Client: My target is a phage XkdN-like protein from Eubacterium: MGEMELFFKCNKENRENREMPVCSTLKDENGNVVMWQIRHITTEENEDIRQECMEEKGGKYRLNVNKYLSKITAMSVVYPNLYDADLQDSYGKKTPESLLKAIVDCPGEYDSLVSFVQDINGFTSLREDIEKAKK

My starting design is an antibody Fv: VH: DVQLQESGPGLVKPSQSLSLTCSVTGYSISSHILWNWIRQFPGNKLEWMGYILSEENTNYNPSLKNRVSITRDTSKNQFFLKLNSVTAEDTARYYCTRRGENSLYWGQGTLVTVSA VL: DIVMTQSQKFMSTSVGDRVSITCKASQNIRNVLAWYQQKPGQSPKLLIYSASNRATGVPDRFTGSGSGTDFTLTINNMKSEDLADYFCQQSYDHLRTFGAGTKLELK

Computed backbone of the complex, before any changes:
């Protein structure tokens, strides 16, 4: 039985959260740009979000790419807590993904965060496929 | 050094309206942040009543239906609670609160008794 | 409405003990849970936000854990000043709700 020992969960390394300066207009008490905390997503989480974002039109299933990207990106944000209704209400928003867009209201900064989340999760081929689909 | 202080009548008769004032020092109530009312019943149960963000943006606990209103006077740096058609079940300690970044500021609370 | 249940209303403890207070949500609230401490004659004080983050000035003997529906506030090395009521509160839903509280008492 020793040959499968390396696959037991206790031998699997955890992936640490990443930090990123996401929004240049949010600064802490010392005037420094606030560092966001970004986590890795699991395969199960990704598959659940993909299924949620599949739309049926005329008997065909199609991924709503923008909905998918916004949901997976918002799910990856650990700090700030985008699921907190207090924070959502202060921006007049009701979902984590709509709150994210309200906080990161510079399109280039928002797109940089989306790309960062894709990169840390190894979605380079998925990002390329998404860009092809937009054309 | 943000401070909140509740004030108003401590005794209200049934069917009348309860009116409270929260006086704020050390921070402007016109800032885009949630200014809440929370009450604590005898027996320690806590209930969120609602908030004001601006005159056009208030949110209320549905269990209070349309009995509750929250307003503000930015020139006095105060916000207010009005609760209509009170009963003995509205007897509680009323707190005003402000959400901080990693803290929540509470007033000392004021006891309101509803009794005939 | 999301119901927050603190199953023990009272807990007996001694100075120096490790104490665990539980809170259960009626549905998944992720980590959007706060813990408050209320000493006699005082207003509540925020201890923990987002399930596990200590508020400013809170001693490190207070730790929060859990996510989803099951949450725990743990006090390591219980001190006499920790005798208080403890409340959990969720803000995952726009209708904020509290647990009924747990009172720590000396044995």
């Amino acid at each position: 039985m020793g040959e499968m020992e390396l696959f037991f969960k206790c031998n699997k390394e955890n992936r640490e959260n990443r930090e990123m300066p996401v929004c240049s207009t949010l600064k802490d008490e010392n005037g420094n740009v606030v560092m966001w905390q970004i986590r890795h997503i699991t395969t199960e989480e990704n598959e659940d979000i993909r299924q949620e974002c599949m739309e049926e039109k005329g008997g065909k299933y199609r991924l709503n790419v923008n909905k998918y990207l916004s949901k997976i990106t918002a799910m990856s944000v650990v700090y700030p807590n985008l699921y907190d209704a207090d924070l959502q209400d202060s921006y007049g928003k009701k979902t984590p993904e709509s709150l994210l867009k309200a906080i990161v209201d510079c399109p280039g900064e928002y797109d940089s965060l989306v790309s960062f989340v894709q990169d840390i999760n190894g979605f380079t081929s998925l990002r390329e496929d998404i860009e092809k689909a937009k054309k | 050094d943000v401070q909140l202080q509740e004030s108003g009548p401590g005794l209200v008769k049934p069917s009348q309206s309860l009116s409270l004032t929260c006086s704020v020092t050390g921070y402007s109530i016109s800032s885009h942040i949630l200014w809440n009312w929370i009450r604590q019943f005898p027996g320690n149960k806590l209930e969120w009543m609602g908030y004001i963000l601006s005159e056009e943006n208030t949110n209320y606990n549905p269990s209070l239906k349309n009995r509750v209103s929250i307003t503000r006077d930015t020139s006095k740096n105060q916000f207010f609670l009005k609760l209509n058609s009170v009963t003995a079940e509205d007897t509680a300690r009323y707190y005003c609160t402000r959400r901080g970044e990693n803290s929540l500021y509470w007033g000392q609370g004021t006891l309101v008794t509803v009794s005939a | 409405d999301i119901v927050m249940t603190q199953s023990q209303k009272f807990m007996s403890t001694s100075v120096g003990d490790r104490v665990s207070i539980t809170c259960k949500a009626s549905q998944n609230i992720r980590n959007v849970l706060a813990w408050y401490q209320q000493k006699p004659g005082q207003s509540p004080k925020l201890l923990i936000y987002s399930a596990s983050n200590r508020a400013t000035g809170v001693p490190d003997r207070f730790t929060g854990s859990g996510s989803g529906t099951d949450f725990t506030l743990t006090i390591n090395n219980m001190k006499s000043e920790d005798l208080a009521d403890y409340f959990c509160q969720q803000s995952y839903d726009h209708l904020r709700t509290f647990g009924a509280g747990t009172k720590l008492e000396l044995k």

Where do they meet?

Consultant: These structures and outcomes are predictions, with no experimental measurements behind them. Numbering runs sequentially along each chain. HC and LC mark the antibody's heavy and light chains, and unprefixed residues are the target's.

The site is a short helix and its flanking loops, centred on the acidic Asp84, Asp86 and Asp89. HC Arg99 forms salt bridges with the first two, and LC Arg96 with the latter two. Nearby, Tyr83 rests against LC Arg30, LC Val32 and LC Tyr92.

Client: Would you expect HC Y51S + LC R30K + LC V32A to destabilise the complex?

Consultant: Yes, it is likely destabilised severely. HC Ser51 loses the tyrosine's hydrogen bond and packing with Asp89, and LC Ala32 only grazes Tyr83 and Asp84. LC Lys30 keeps the Tyr83 contact, so the two truncations are the likelier cause.

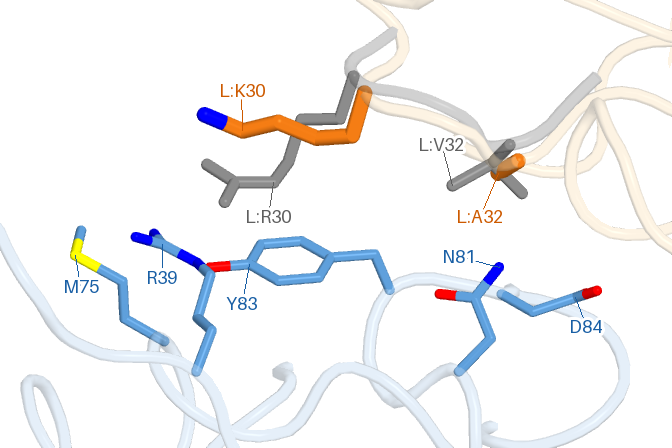
LC V32A + LC R30K near Arg39, Tyr83 and Asp84, with old side chains gray, new ones orange and target residues blue. Each close-up shows one of several predicted models, with close polar atoms joined by dashes; a bond that most other predictions lack is treated as absent in the text.

Client: Any predicted binding penalty from HC Y51F + LC N31A + LC Y92N?

Consultant: Yes, a large predicted penalty against the starting design. HC Phe51 still lies against Asp89 but has no hydroxyl to bond with it. LC Ala31 gives up a hydrogen bond to Asn81, as does LC Ser50, and LC Asn92 cannot replace the ring's packing against Tyr83. Any of these losses could contribute.

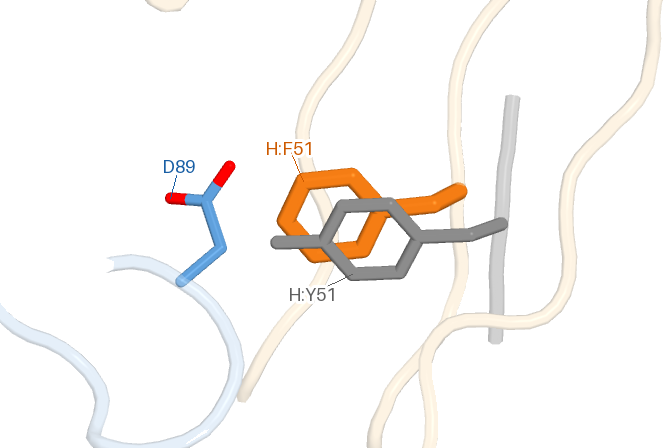
HC Y51F beside Asp89.

Client: What's the expected effect of HC L53V + LC S50G + LC S91N on binding?

Consultant: Positive, as modelled. LC Asn91 hydrogen-bonds to Asp86 rather than Asp84, keeping its backbone bond with Ala85. LC Gly50 loses the Asn81 bond and HC Val53 leaves Ser90, but HC Leu34 now meets Ser90 and HC Asn57 bonds to the Asp89 backbone. The gain may reflect a better overall fit around the helix. All three mutations carry forward into the best design so far.

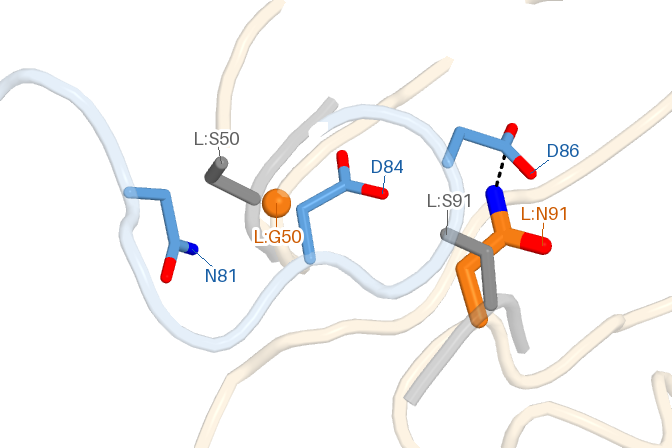
LC S91N + LC S50G near Asn81, Asp84 and Asp86.

Client: I only have budget for variants predicted to improve binding. Does adding HC L34P + LC N91R qualify?

Consultant: It doesn't; predicted binding goes down. LC Arg91 turns the Asp86 hydrogen bond into a salt bridge, but HC Pro34 loses the leucine's packing with Asp89 and Ser90, and LC Arg96 loses its bond to the Ala85 backbone. The added charge pair apparently cannot compensate.

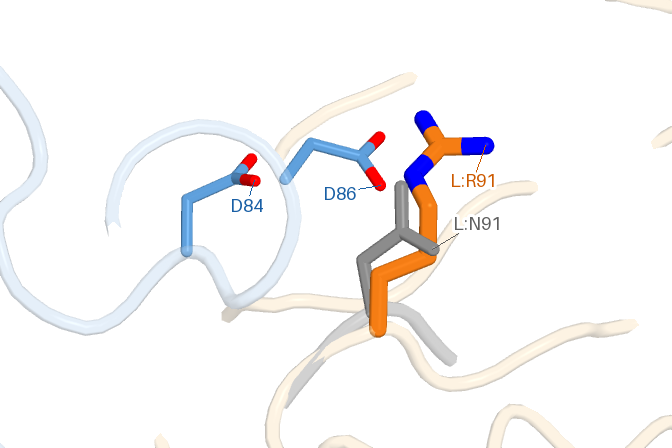
LC N91R beside Asp84 and Asp86.

Client: Is LC R30N + LC H94R + LC R96T worth synthesizing, going by its predicted binding?

Consultant: No, it is predicted to bind far worse. LC Thr96 loses the salt bridges to Asp86 and Asp89, while LC Arg94 loses the histidine's hydrogen bonds to Gln88, Asp89 and the Lys94 backbone. LC Asn30 still meets Tyr83, but the antibody docks differently, plausibly because this light-chain grip on the helix is gone.

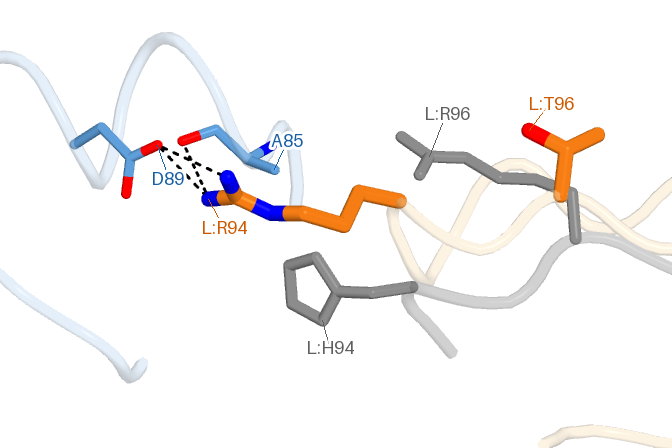
LC H94R + LC R96T near Ala85 and Asp89, with the old binder overlaid on the new pose.

Client: Would HC N59E + LC R30T + LC V32G destabilise the complex?

Consultant: Yes, it is expected to be much less stable. LC Thr30 and LC Gly32 lose hold of Tyr83, and so does the unchanged LC Tyr92. Removing LC Arg30 relieves a like-charge approach to Arg39, but the lost packing seems to matter more. HC Glu59 gains a salt bridge with Lys94 while bringing negative charge close to Asp89.

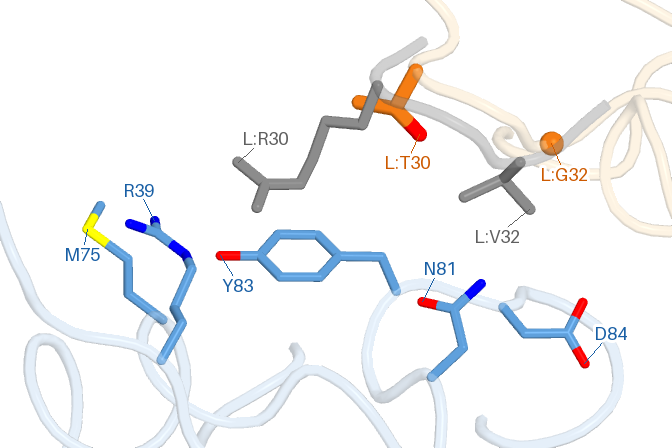
LC R30T + LC V32G near Arg39, Tyr83 and Asp84.

Client: Is there a penalty for HC N57F + LC N91L?

Consultant: Yes, a heavy computed penalty. Both asparagines become hydrophobic. HC Phe57 trades a hydrogen bond to the Asp89 backbone for packing against Asp89 and Gly92, and LC Leu91 cannot bond to Asp86. Covering polar groups without offering them partners is probably costly here.

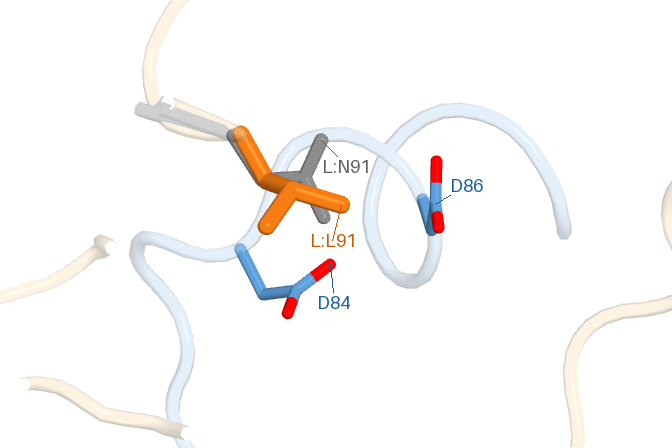
LC N91L beside Asp84 and Asp86.

Client: A verdict on the effect of HC L34M + LC N91H + LC R96V?

Consultant: Negative, and strongly so in the prediction. LC Val96 loses the arginine's salt bridges, and the antibody shifts position. HC Met34 meets Tyr83 instead of the helix, while LC His91 leaves Ala85 and Asp86 and merely brushes Asn81. With the whole arrangement changed, this says little about any single mutation.

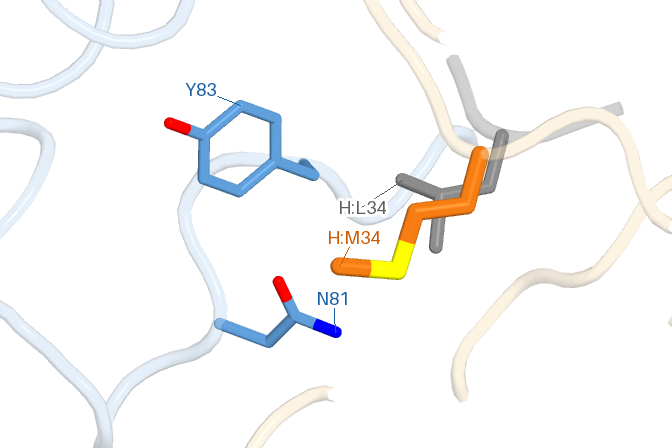
HC L34M near Asn81 and Tyr83, with the old binder overlaid on the new pose.

Client: Does HC L34P + HC N57K + LC H94R earn a place in my budget?

Consultant: It doesn't; modelled binding falls sharply. HC Pro34 again keeps only the Asp86 contact, and HC Lys57 loses the bond to the Asp89 backbone. LC Arg94 forms a salt bridge with Asp89, but abandons Ala85 and Gln88 and sits near the positive Lys94. New contacts, including HC Glu101 with Tyr79, seem insufficient to offset this.

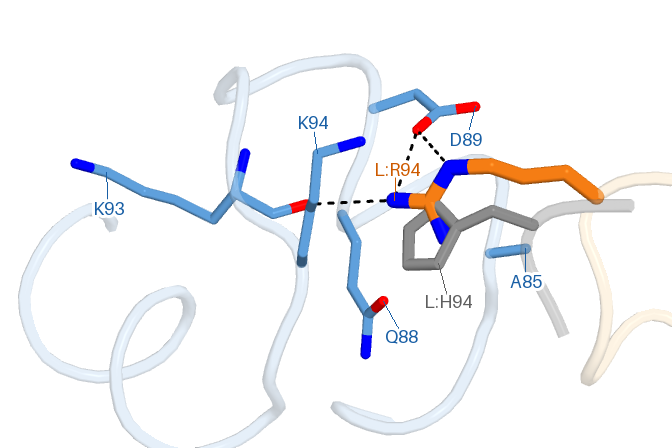
LC H94R among Ala85, Gln88, Asp89, Lys93 and Lys94.

Client: Should I synthesize HC L34Y + HC N57R + LC Y92D?

Consultant: No, it is expected to bind much more weakly. No reliable docking emerges, so new contacts cannot explain the result. Tyrosine may crowd the helix where HC Leu34 fits, and LC Asp92 would replace a Tyr83 packing partner with negative charge near an acidic patch.

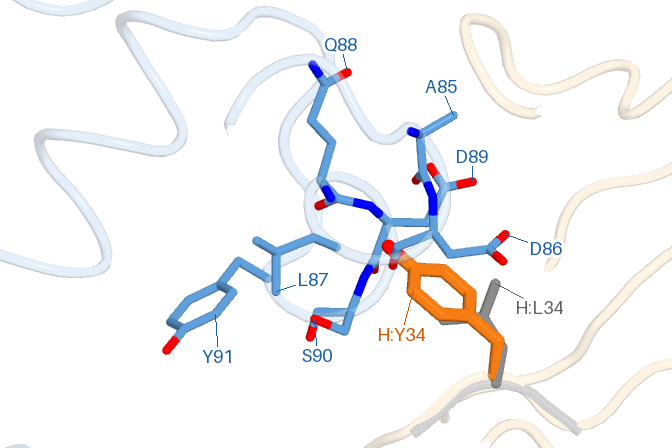
HC L34Y near Asp86, Asp89 and Ser90, with the variant overlaid on the earlier design's pose.

Client: Would you expect HC L34Y + LC R30N + LC N91Y to be destabilising?

Consultant: Yes, most likely by a wide margin. The antibody's placement is again uncertain. HC Leu34 and LC Asn91 both touch Asp86 in the best design so far, so two tyrosines could overcrowd that area, though this is conjecture.

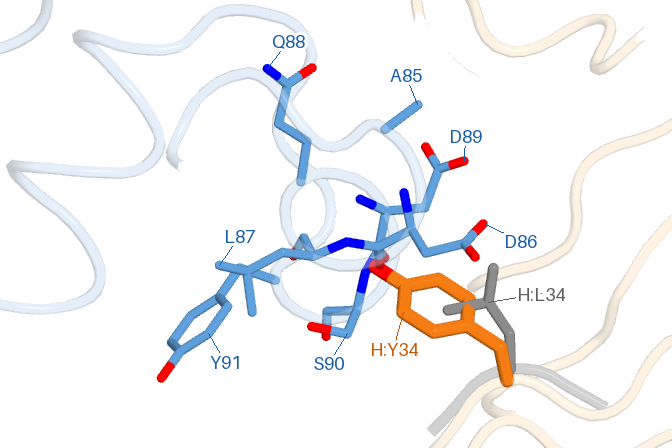
HC L34Y beside the stretch from Ala85 to Tyr91, with the variant overlaid on the earlier design's pose.

Client: Any penalty from HC N57R + LC G50S + LC R96N?

Consultant: Yes, a steep one is predicted. HC Arg57 bonds to the backbone of both Asp89 and Ser90, and LC Ser50 regains its Asn81 bond. However, LC Asn96 scarcely reaches Asp86. Losing the arginine's salt bridges and its hold on Ala85 probably outweighs those gains.

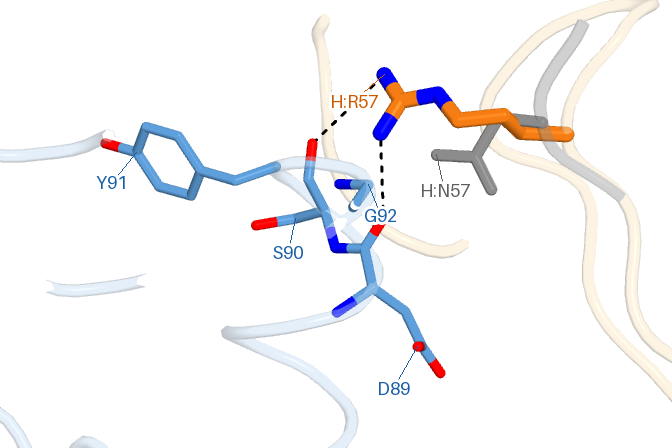
HC N57R near Asp89, Ser90, Tyr91 and Gly92.

Client: What does HC R99S + LC N91F do to modelled binding?

Consultant: Negative, with a large computed drop. There is no trustworthy arrangement to inspect. Still, serine cannot reproduce the salt bridges from HC Arg99 to Asp84 and Asp86, and the ring of LC Phe91 cannot replace asparagine's hydrogen bond, so these acids may be left short of partners.

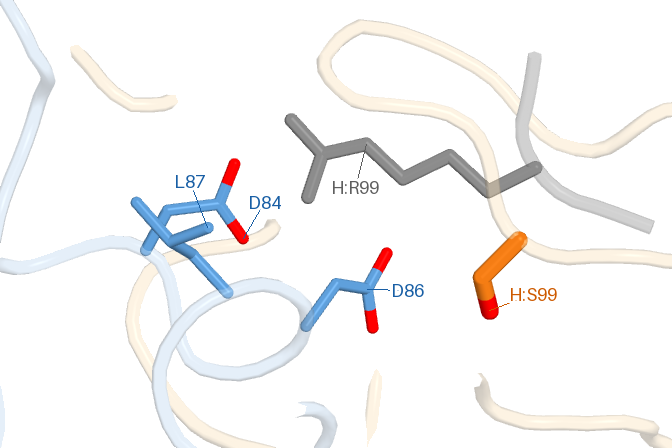
HC R99S near Asp84, Asp86 and Leu87, with the variant overlaid on the earlier design's pose.

Client: Does LC N31D + LC N91H qualify for my budget?

Consultant: It qualifies; predicted binding goes up, and both mutations stay. LC Asp31 keeps the hydrogen bond to Asn81. LC His91 keeps the Ala85 backbone bond and switches its side-chain bond from Asp86 to Asp84. These similar contacts don't clearly explain the gain or assign it to either mutation. The result does suggest that the earlier LC His91 variant suffers from its accompanying mutations.

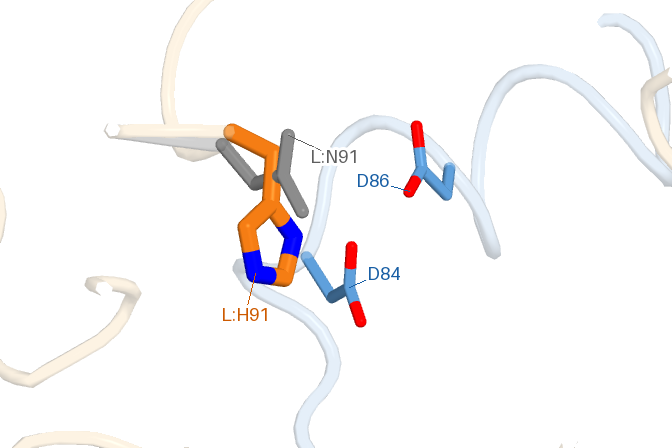
LC N91H beside Asp84 and Asp86.

Client: Which design is best overall?

Consultant: The one carrying HC L53V + LC N31D + LC S50G + LC S91H. It is predicted to improve on the start and has a confidently modelled interface: VH: DVQLQESGPGLVKPSQSLSLTCSVTGYSISSHILWNWIRQFPGNKLEWMGYIVSEENTNYNPSLKNRVSITRDTSKNQFFLKLNSVTAEDTARYYCTRRGENSLYWGQGTLVTVSA VL: DIVMTQSQKFMSTSVGDRVSITCKASQNIRDVLAWYQQKPGQSPKLLIYGASNRATGVPDRFTGSGSGTDFTLTINNMKSEDLADYFCQQHYDHLRTFGAGTKLELK

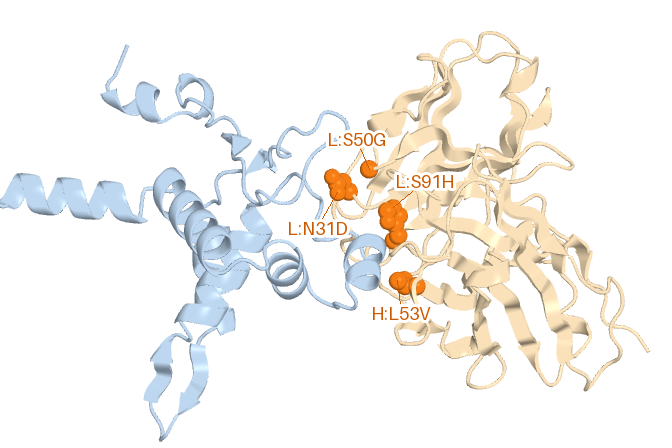
The whole final complex, with the target pale blue, the binder pale orange and side chains that differ from the start as orange spheres.

Client: What does this target want from a binder?

Consultant: The predictions favor arginines at HC 99 and LC 96 to pair with the three aspartates. Around them, they favor hydrogen-bonding side chains: HC Tyr51, HC Asn57 and LC His94 at Asp89, and histidine or asparagine at LC 91. Packing comes from HC Leu34 along the helix and from LC Arg30, LC Val32 and LC Tyr92 around Tyr83, while a polar LC 31 holds Asn81.

They disfavor replacing either anchoring arginine, trimming the side chains around Tyr83, exchanging HC Leu34, or putting leucine, phenylalanine or tyrosine at LC 91. Variants with extra arginines also fare worse, despite the acidic site. Since every variant combines mutations, each positional preference remains an inference.